# Fitting a nanobody to a mixed polar and hydrophobic site

The site on UPF0102 protein E6H06_13790, from Bacteroidota, mixes leucines and phenylalanines with acidic and basic side chains across a helix and its neighboring loops and strands. A binder has to cover the hydrophobic patches while replacing the hydrogen bonds that buried polar groups would otherwise make with water.

Target sequence: MASHNQLGKEAEQMAVNYLVEKGYEILHCNWRYSRYEIDIIGKKNNLLRIIEVKSLKTSDLRYPEESVTRKKFRFLLKAADEFLFQNQQYRHVQFDILSIVLHPEKEPEYFLIEDVFL

Starting nanobody (VHH) sequence: QLQLVESGGGLVQPGGSLRLSCAASGFIFGFFVMAWVRQPHGKGLEYIAAISPLGKATWYSDSVKGRFTISRDNAKNTLYLQMNSLKPEDTAMYYCAKTRGSDDPEELQFYKGQGTQVTVSS

The predicted pose of the binder on its target:
């Protein structure tokens, strides 16, 4: 069973494949520096995207559903500031959320929210 | 209601300094990249400086690099532009901007204030 707090290899690949299909260029997966973590860093329409990936299962056993909280976004803001500091060619950033709902009997469902701070 | 109010412009001699301020309200200031853009009379907008949400990263156009300093005070919801070694070609209306969208100024979607005039006369 995949962890709800951590992007597994399969979920990461599903996210990458979906985002590329939606016109994203993927720059980093699982970017880490010091204590900072970003699931996916991409680019679309000449804009850097910080993408948080959530995976959910429709299993009857347990569904710990987690929304991206204000505390999590504050952590993402710190990580984004560090990334922008290290990569001076980027001067704008947008935050996106990709939710992947896993089904035991059918294809996954994808829900992409672009620009969550809009 | 989103508001950006620029101030600190004026008339200055070449080589002089000015400090622009921008008071922001109606949004969570610390969540956004903020920018200064300027528009010389009869010309298009020029994107001149930007600063990351928490202030760790800054960017400057070649035309102002080394002379201008962007900063922010998130506790006061205020953006600043310190302008030193001013030149006649810096004469323009200066706007504080909350940015979204592309890095390309022609594709940039942003909200800006009414502006503050900076005039550098020889």
């Amino acid at each position: 069973m995949a962890s709800h707090n951590q992007l597994g290899k399969e979920a990461e690949q599903m996210a990458v494949n979906y985002l590329v299909e939606k016109g994203y260029e993927i720059l980093h997966c699982n970017w880490r520096y010091s204590r900072y973590e970003i699931d996916i860093i991409g680019k679309k329409n000449n804009l850097l995207r910080i993408i948080e990936v959530k995976s959910l299962k429709t299993s009857d056993l347990r569904y710990p559903e987690e929304s991206v909280t204000r505390k999590k976004f504050r952590f993402l803001l710190k990580a984004a500031d560090e990334f922008l500091f290290q990569n001076q060619q980027y001067r704008h950033v947008q935050f996106d959320i990709l939710s992947i709902v896993l089904h035991p009997e059918k294809e996954p469902e994808y829900f992409l929210i672009e620009d969550v701070f809009l | 209601q989103l508001q950006l109010v620029e101030s600190g412009g004026g008339l200055v001699q070449p080589g002089g300094s000015l400090r622009l301020s921008c008071a922001a309200s109606g949004f969570i200031f610390g969540f956004f990249v903020m920018a200064w853009v300027r528009q010389p009379h009869g010309k298009g907008l020029e994107y001149i400086a930007a600063i990351s949400p928490l202030g760790k990263a800054t960017w400057y156009s070649d035309s102002v690099k080394g002379r201008f300093t962007i900063s922010r005070d998130n506790a006061k919801n205020t953006l600043y532009l310190q302008m030193n070694s001013l030149k006649p070609e810096d004469t323009a209306m200066y706007y504080c901007a909350k940015t979204r969208g592309s890095d390309d100024p022609e594709e940039l979607q942003f909200y800006k204030g009414q502006g503050t005039q900076v005039t550098v006369s020889s």

All structures here are predicted, and every binding outcome is computed from their interfaces rather than measured. Numbering is sequential along each chain and follows no antibody scheme. Each round mutates the best design so far and is compared with it.

## Round 1: A57V

A57V enlarges an alanine in the binder's CDR2 that rests against target L84 and F85. Predicted affinity decreases sharply, and the starting design is kept. The variant has no reliable bound pose, but the likely explanation is that a branched side chain needs more room than the helix surface allows.

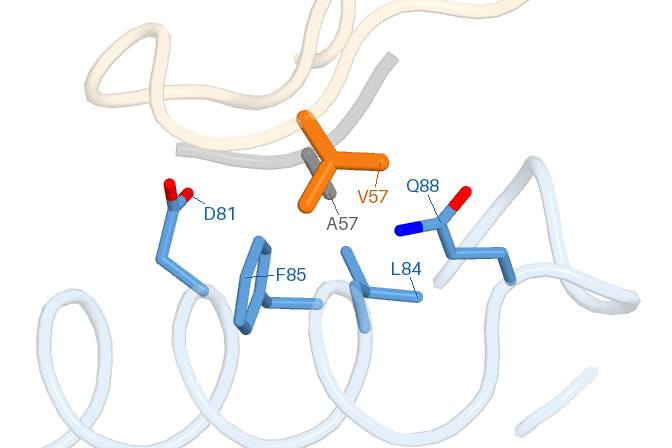
A57V near target D81, L84, F85 and Q88, with the old side chain gray, the new one orange and target residues blue. In every panel, a dashed line is a polar contact in that particular model; the description keeps to bonds found in a majority of the models.

## Round 2: P53D

P53D puts a carboxylate in place of the CDR2 proline that contacts target L77. The calculation strongly disfavors it and gives no dependable complex. Aspartate probably suits the leucine poorly, may repel nearby target D81, and gives up proline's restraint on the loop.

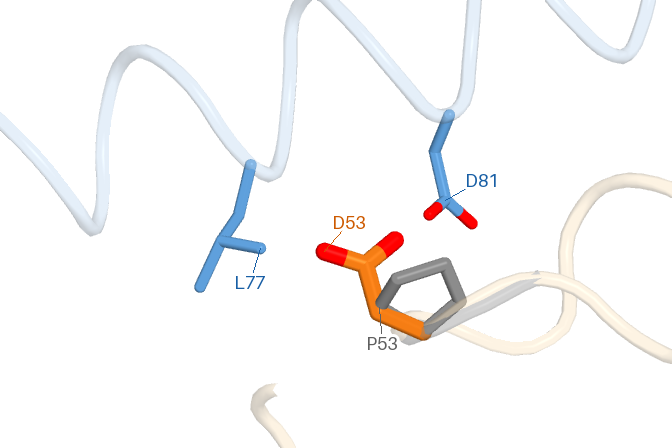
P53D superimposed on the earlier pose, with target L77 and D81.

## Round 3: G55Y

Binder G55 hydrogen-bonds through its backbone to target D81, and G55Y gives it a large aromatic side chain. The variant is predicted to bind much more weakly. Its placement is uncertain, but glycine allows backbone angles that other residues resist, and this turn may need them to face D81.

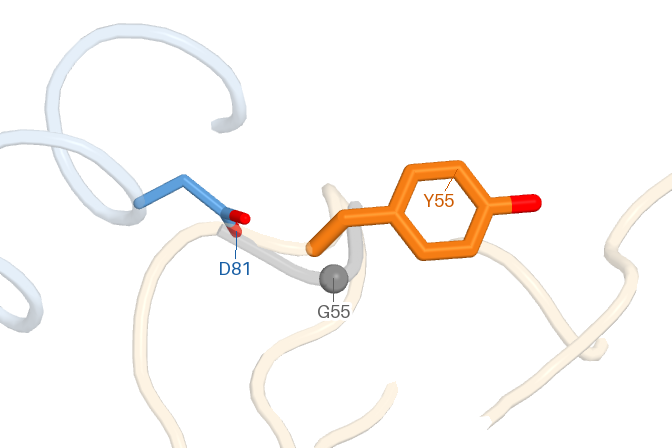
G55Y overlaid on the earlier pose beside target D81.

## Round 4: P53R

P53R replaces the proline against target L77 with a long, positively charged side chain. This is a far poorer predicted binder, with no convincing docking. Since both charges fare badly here, the loss of a compact, rigid, nonpolar ring is a likelier cause than the sign of the charge.

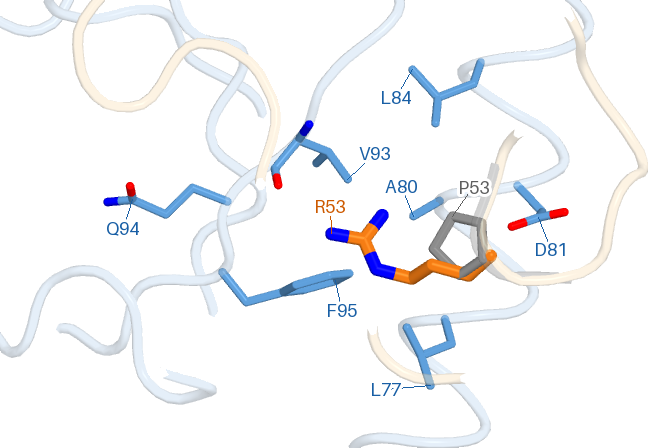
P53R placed on the earlier pose among target L77, D81, L84, V93 and F95.

## Round 5: S52Y

S52Y changes the CDR2 serine that hydrogen-bonds to target D81. By the model, the variant is much less likely to bind, so the starting design still stands. No trustworthy contacts emerge. Tyrosine keeps a hydroxyl but carries it much farther from the backbone, probably overshooting D81 and crowding the interface.

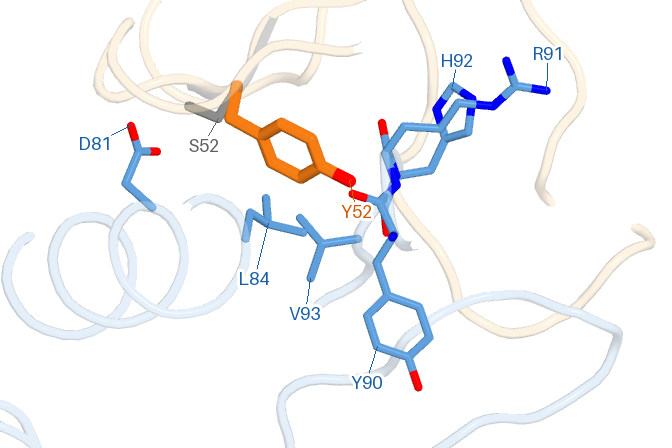
S52Y on the earlier pose, with target D81, L84 and Y90 through V93.

## Round 6: F32H

In CDR1, F32H exchanges a phenyl ring lying against target F117 for an imidazole. Predicted affinity increases, and the mutation is carried forward.

H32 keeps the contact with F117 and adds a hydrogen bond to its backbone, while binder V33 picks up a contact with target R91. Histidine plausibly suits this spot because it offers both a flat face for the phenylalanine and a polar nitrogen for the main chain.

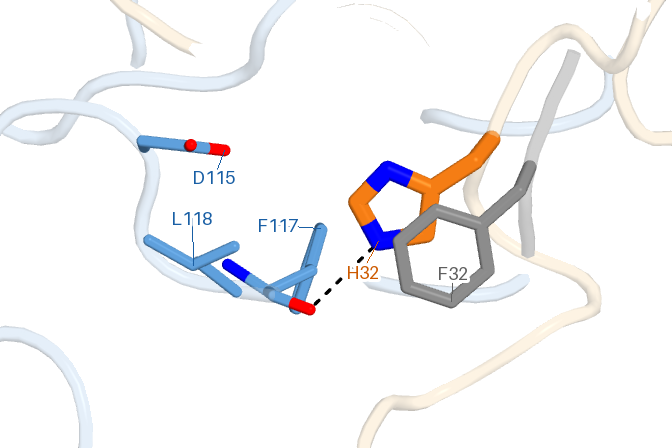
F32H beside target D115, F117 and L118.

## Round 7: G55H and K56N

G55H and K56N alter neighbors whose backbones hydrogen-bond to target D81. The lysine also lies along target D81, E82 and F85 and forms a salt bridge with E82. The pair is strongly disfavored by the calculation relative to the F32H design.

The model cannot place this variant reliably. Losing the glycine could be enough, as in round 3, but asparagine also lacks lysine's reach and charge, and the effects cannot be separated.

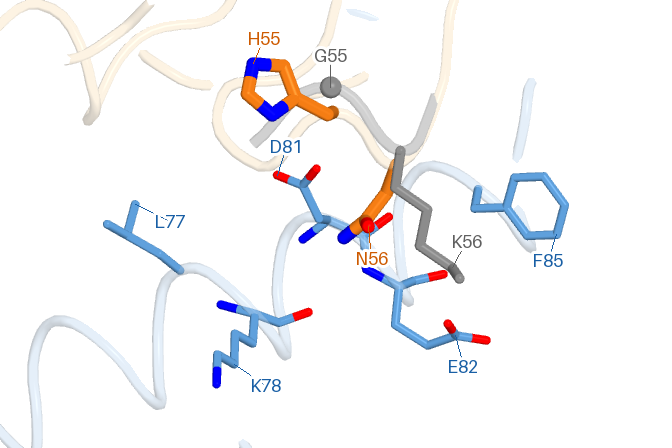
G55H and K56N overlaid on the earlier pose, with target L77, K78, D81, E82 and F85.

## Round 8: L54A

L54A trims a CDR2 leucine that sits against target L77, K78 and D81 and hydrogen-bonds to D81 through its backbone. Predicted affinity falls steeply, leaving no well-defined complex. Alanine could still make the backbone bond, so the result suggests that leucine's nonpolar coverage of the helix matters in its own right.

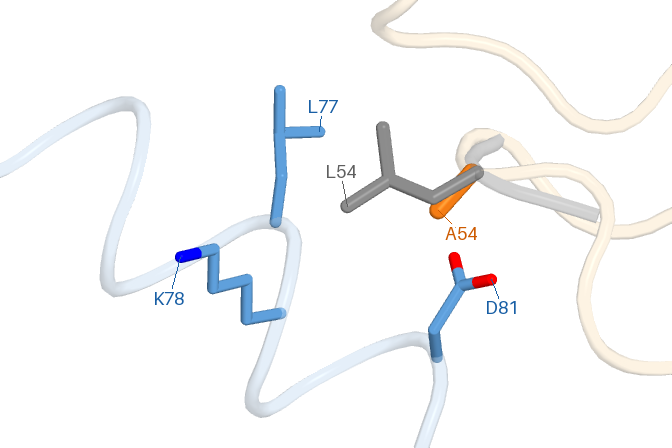
L54A superimposed on the earlier pose next to target L77, K78 and D81.

## Round 9: V33I

V33I adds a carbon to the CDR1 valine that touches target R91 and H92. Predicted affinity is essentially unchanged, and valine stays. Isoleucine keeps those contacts and also reaches target V93, but binder Y47 loses its hydrogen bond and packing with H92. The gain and the loss may simply cancel.

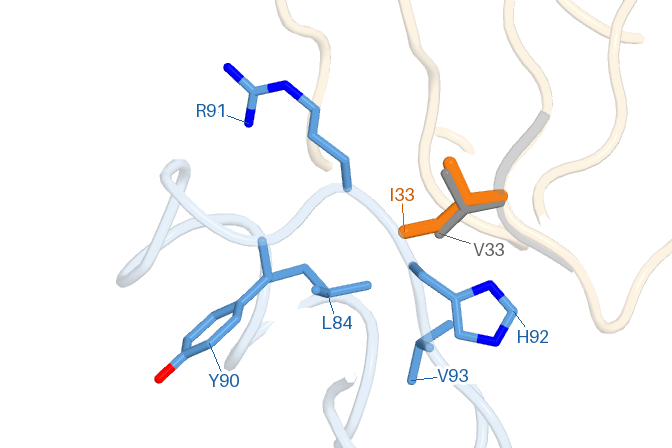
V33I with target L84, Y90, R91, H92 and V93.

## Round 10: K56R and W59E

K56R changes the lysine that pairs with target E82 and contacts D81 and F85. W59E replaces a tryptophan that, in the best design so far, lies against target L84, Y90 and R91 and hydrogen-bonds to the Q88 backbone. The variant is predicted to bind far more weakly.

There is no credible pose to inspect. Exchanging a broad indole for a carboxylate looks more disruptive than exchanging one base for another, but neither mutation is tested alone.

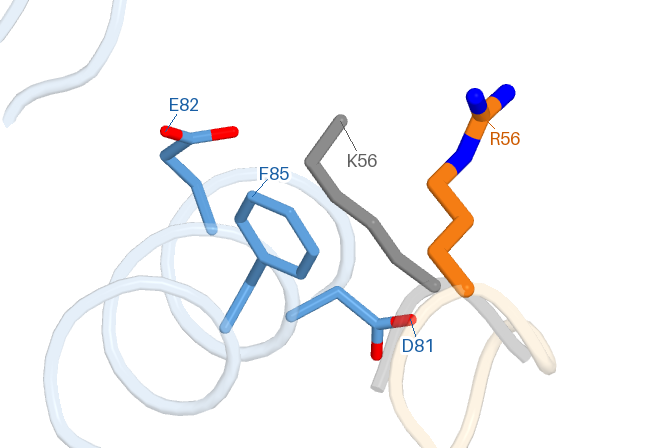
K56R on the earlier pose beside target D81, E82 and F85.

## Round 11: A57L

A57L places a leucine where alanine meets target L84 and F85. The result is a much poorer predicted binder whose position on the target is unresolved. Together with A57V, this points to a size limit: hydrophobic neighbors need not leave space for a larger hydrophobic residue.

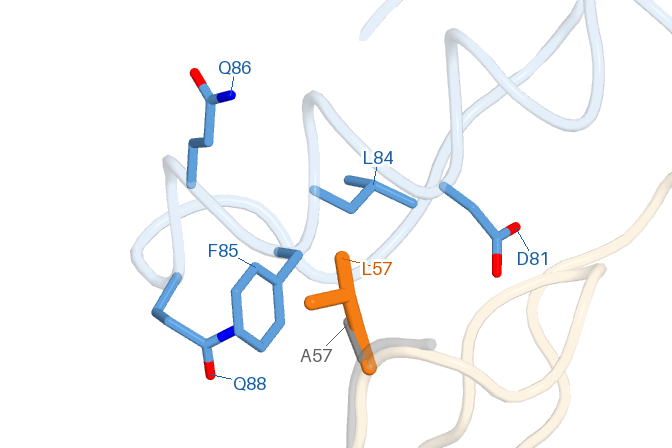
A57L overlaid on the earlier pose, with target D81, L84, F85, Q86 and Q88.

## Round 12: S52H and D104Q

S52H replaces the serine bonded to target D81, while D104Q neutralizes a CDR3 aspartate with no persistent target contact. The model makes this variant far less likely to bind and settles on no clear complex. A ring crowding position 52 would agree with S52Y, although a contribution from D104Q cannot be excluded.

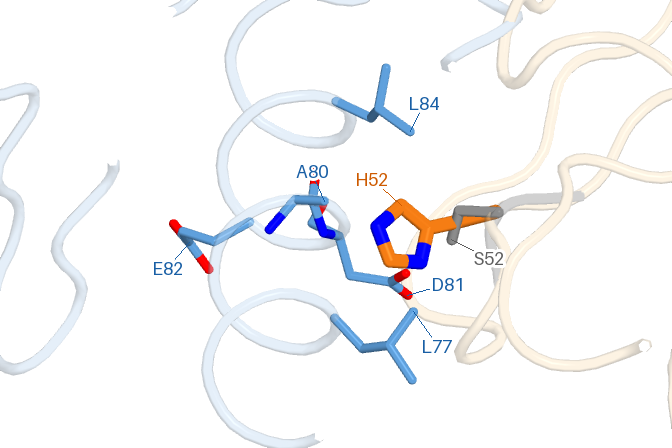
S52H placed on the earlier pose among target L77, A80, D81, E82 and L84.

## Round 13: I28P and D104E

I28P changes a CDR1 isoleucine that only grazes target F117, and D104E lengthens the CDR3 aspartate that lacks a regular partner. The variant is predicted to bind more tightly, and both mutations join F32H.

P28 now rests against F117, while E104 just brushes target N46. Binder D103 gains a main-chain hydrogen bond with N46, a contact with target Y90 and a hydrogen bond to the target R91 backbone. Proline may steady CDR1 and glutamate may shift CDR3, but the credit belongs to the pair.

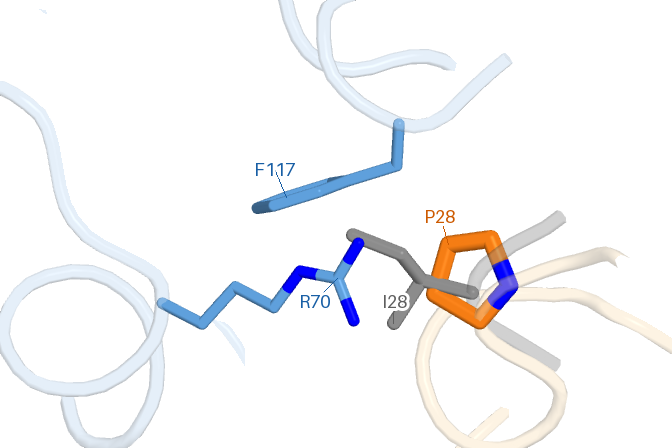
I28P near target R70 and F117.

## Round 14: K98Y

At the base of CDR3, K98Y replaces a lysine in marginal contact with target L118. Predicted affinity decreases greatly, and the lysine is kept. No reliable pose results, and so slight a contact does not explain the loss. Position 98 may instead help set the shape of the loop.

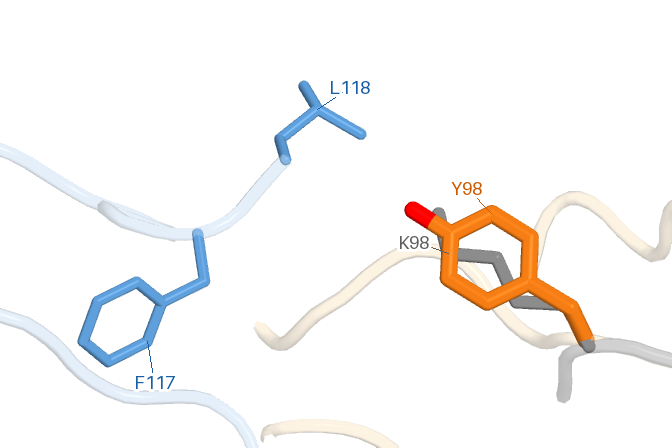
K98Y superimposed on the earlier pose, with target F117 and L118.

## Round 15: F31Y and P53G

F31Y adds a hydroxyl to the CDR1 ring that spans target L77 and F117, and P53G removes the proline ring beside L77. The calculation heavily disfavors the combination, and its binding geometry is uncertain. A loosened CDR2 would fit the other proline replacements. Burying the new hydroxyl might also cost something, but this pair cannot establish that.

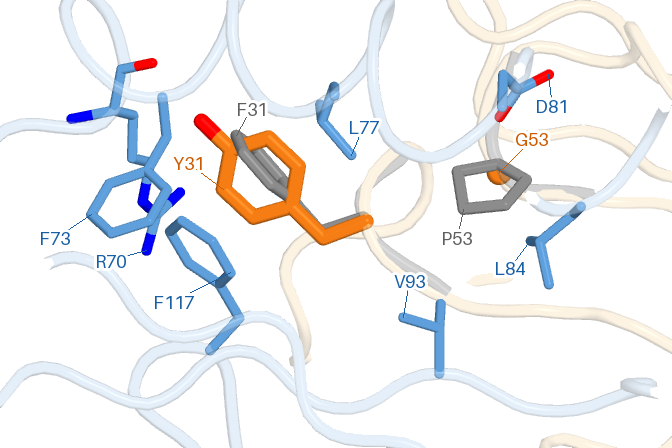
F31Y and P53G on the earlier pose, with target residues including F73, L77, D81 and F117.

## Round 16: R100T

R100T shortens a CDR3 arginine and removes its charge. In the starting design that arginine forms a salt bridge with target D115 and touches L118, but in the best design so far it has no consistent partner. The variant is a better predicted binder and is carried forward.

T100 makes only glancing contact with target L47 and H92, but the backbone of binder G101 gains a hydrogen bond to H92. Meanwhile binder Y47 loses its contact with target R91, and binder D103 loses its N46 bond and Y90 contact. The benefit is probably indirect, with the smaller residue letting CDR3 settle against H92.

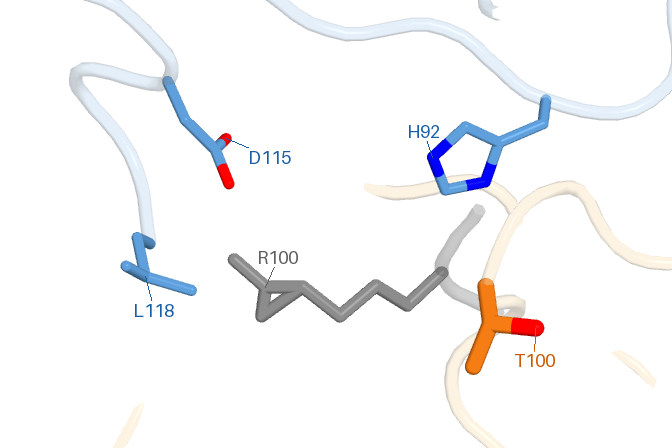
R100T beside target H92, D115 and L118.

## Round 17: L54Y

L54Y puts an aromatic ring in place of the leucine covering target L77, K78 and D81. The variant is predicted to bind much more weakly, and leucine is retained. Without a dependable pose the cause is uncertain, but alanine and tyrosine together suggest a need for a medium-sized aliphatic group that covers the helix while keeping the backbone close to D81.

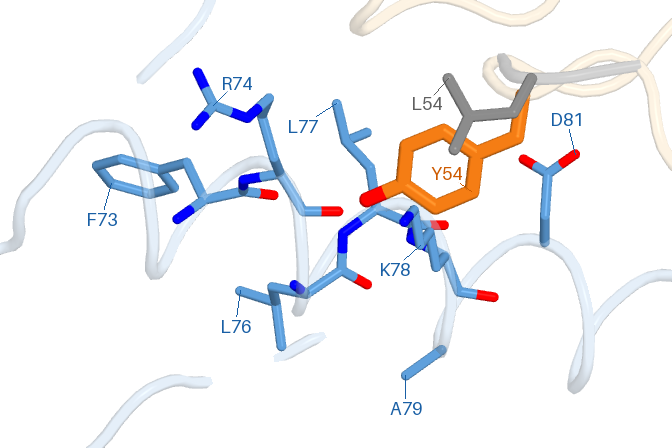
L54Y overlaid on the earlier pose, with target residues including R74, L77, K78 and D81.

## The best design overall

The design from round 16 ranks highest. It carries I28P, F32H, R100T and D104E, has a confidently modelled interface, and is predicted to bind far more tightly than the start.

Final sequence: QLQLVESGGGLVQPGGSLRLSCAASGFPFGFHVMAWVRQPHGKGLEYIAAISPLGKATWYSDSVKGRFTISRDNAKNTLYLQMNSLKPEDTAMYYCAKTTGSDEPEELQFYKGQGTQVTVSS

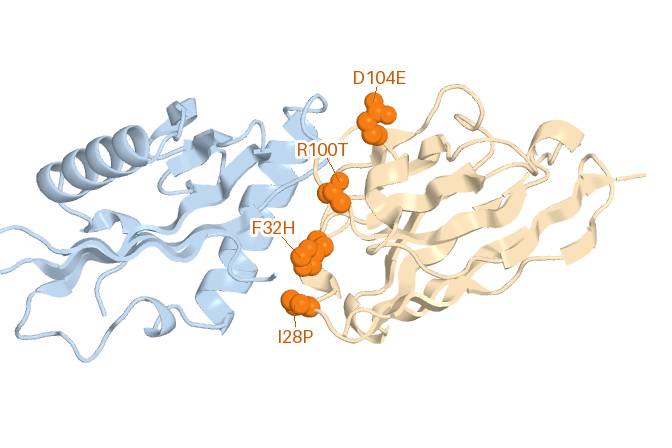
The whole final complex, with the target pale blue, the binder pale orange and side chains that differ from the start as orange spheres.

## What this target wants from a binder

The predictions favor a compact CDR2 wrapped around target D81, offering hydrogen bonds from binder S52 and the backbones of L54, G55 and K56. Around that polar center, binder P53 and L54 cover target L77, A57 fits against L84 and F85, and K56 pairs with E82. The preferred pattern is a small hydroxyl at 52, proline at 53, leucine at 54, glycine at 55 and alanine at 57. It also retains lysine at 56 and a tryptophan at 59 spread over target L84, Q88, Y90 and R91, though these positions are varied only in paired mutations.

At target F117, the calculation favors a ring at binder position 32 that can hydrogen-bond to the backbone, with P28 and F31 supplying nonpolar contact. At target H92, it accepts valine or isoleucine at binder position 33 and favors threonine over arginine at 100, flanked by hydrogen bonds from T99 and the G101 backbone.

The predictions argue against added bulk at binder positions 52, 55 and 57, charge at 53, a much smaller or larger residue at 54, and tyrosine at 98. They favor preserving the close CDR2 fit while adjusting CDR1 and CDR3 around it.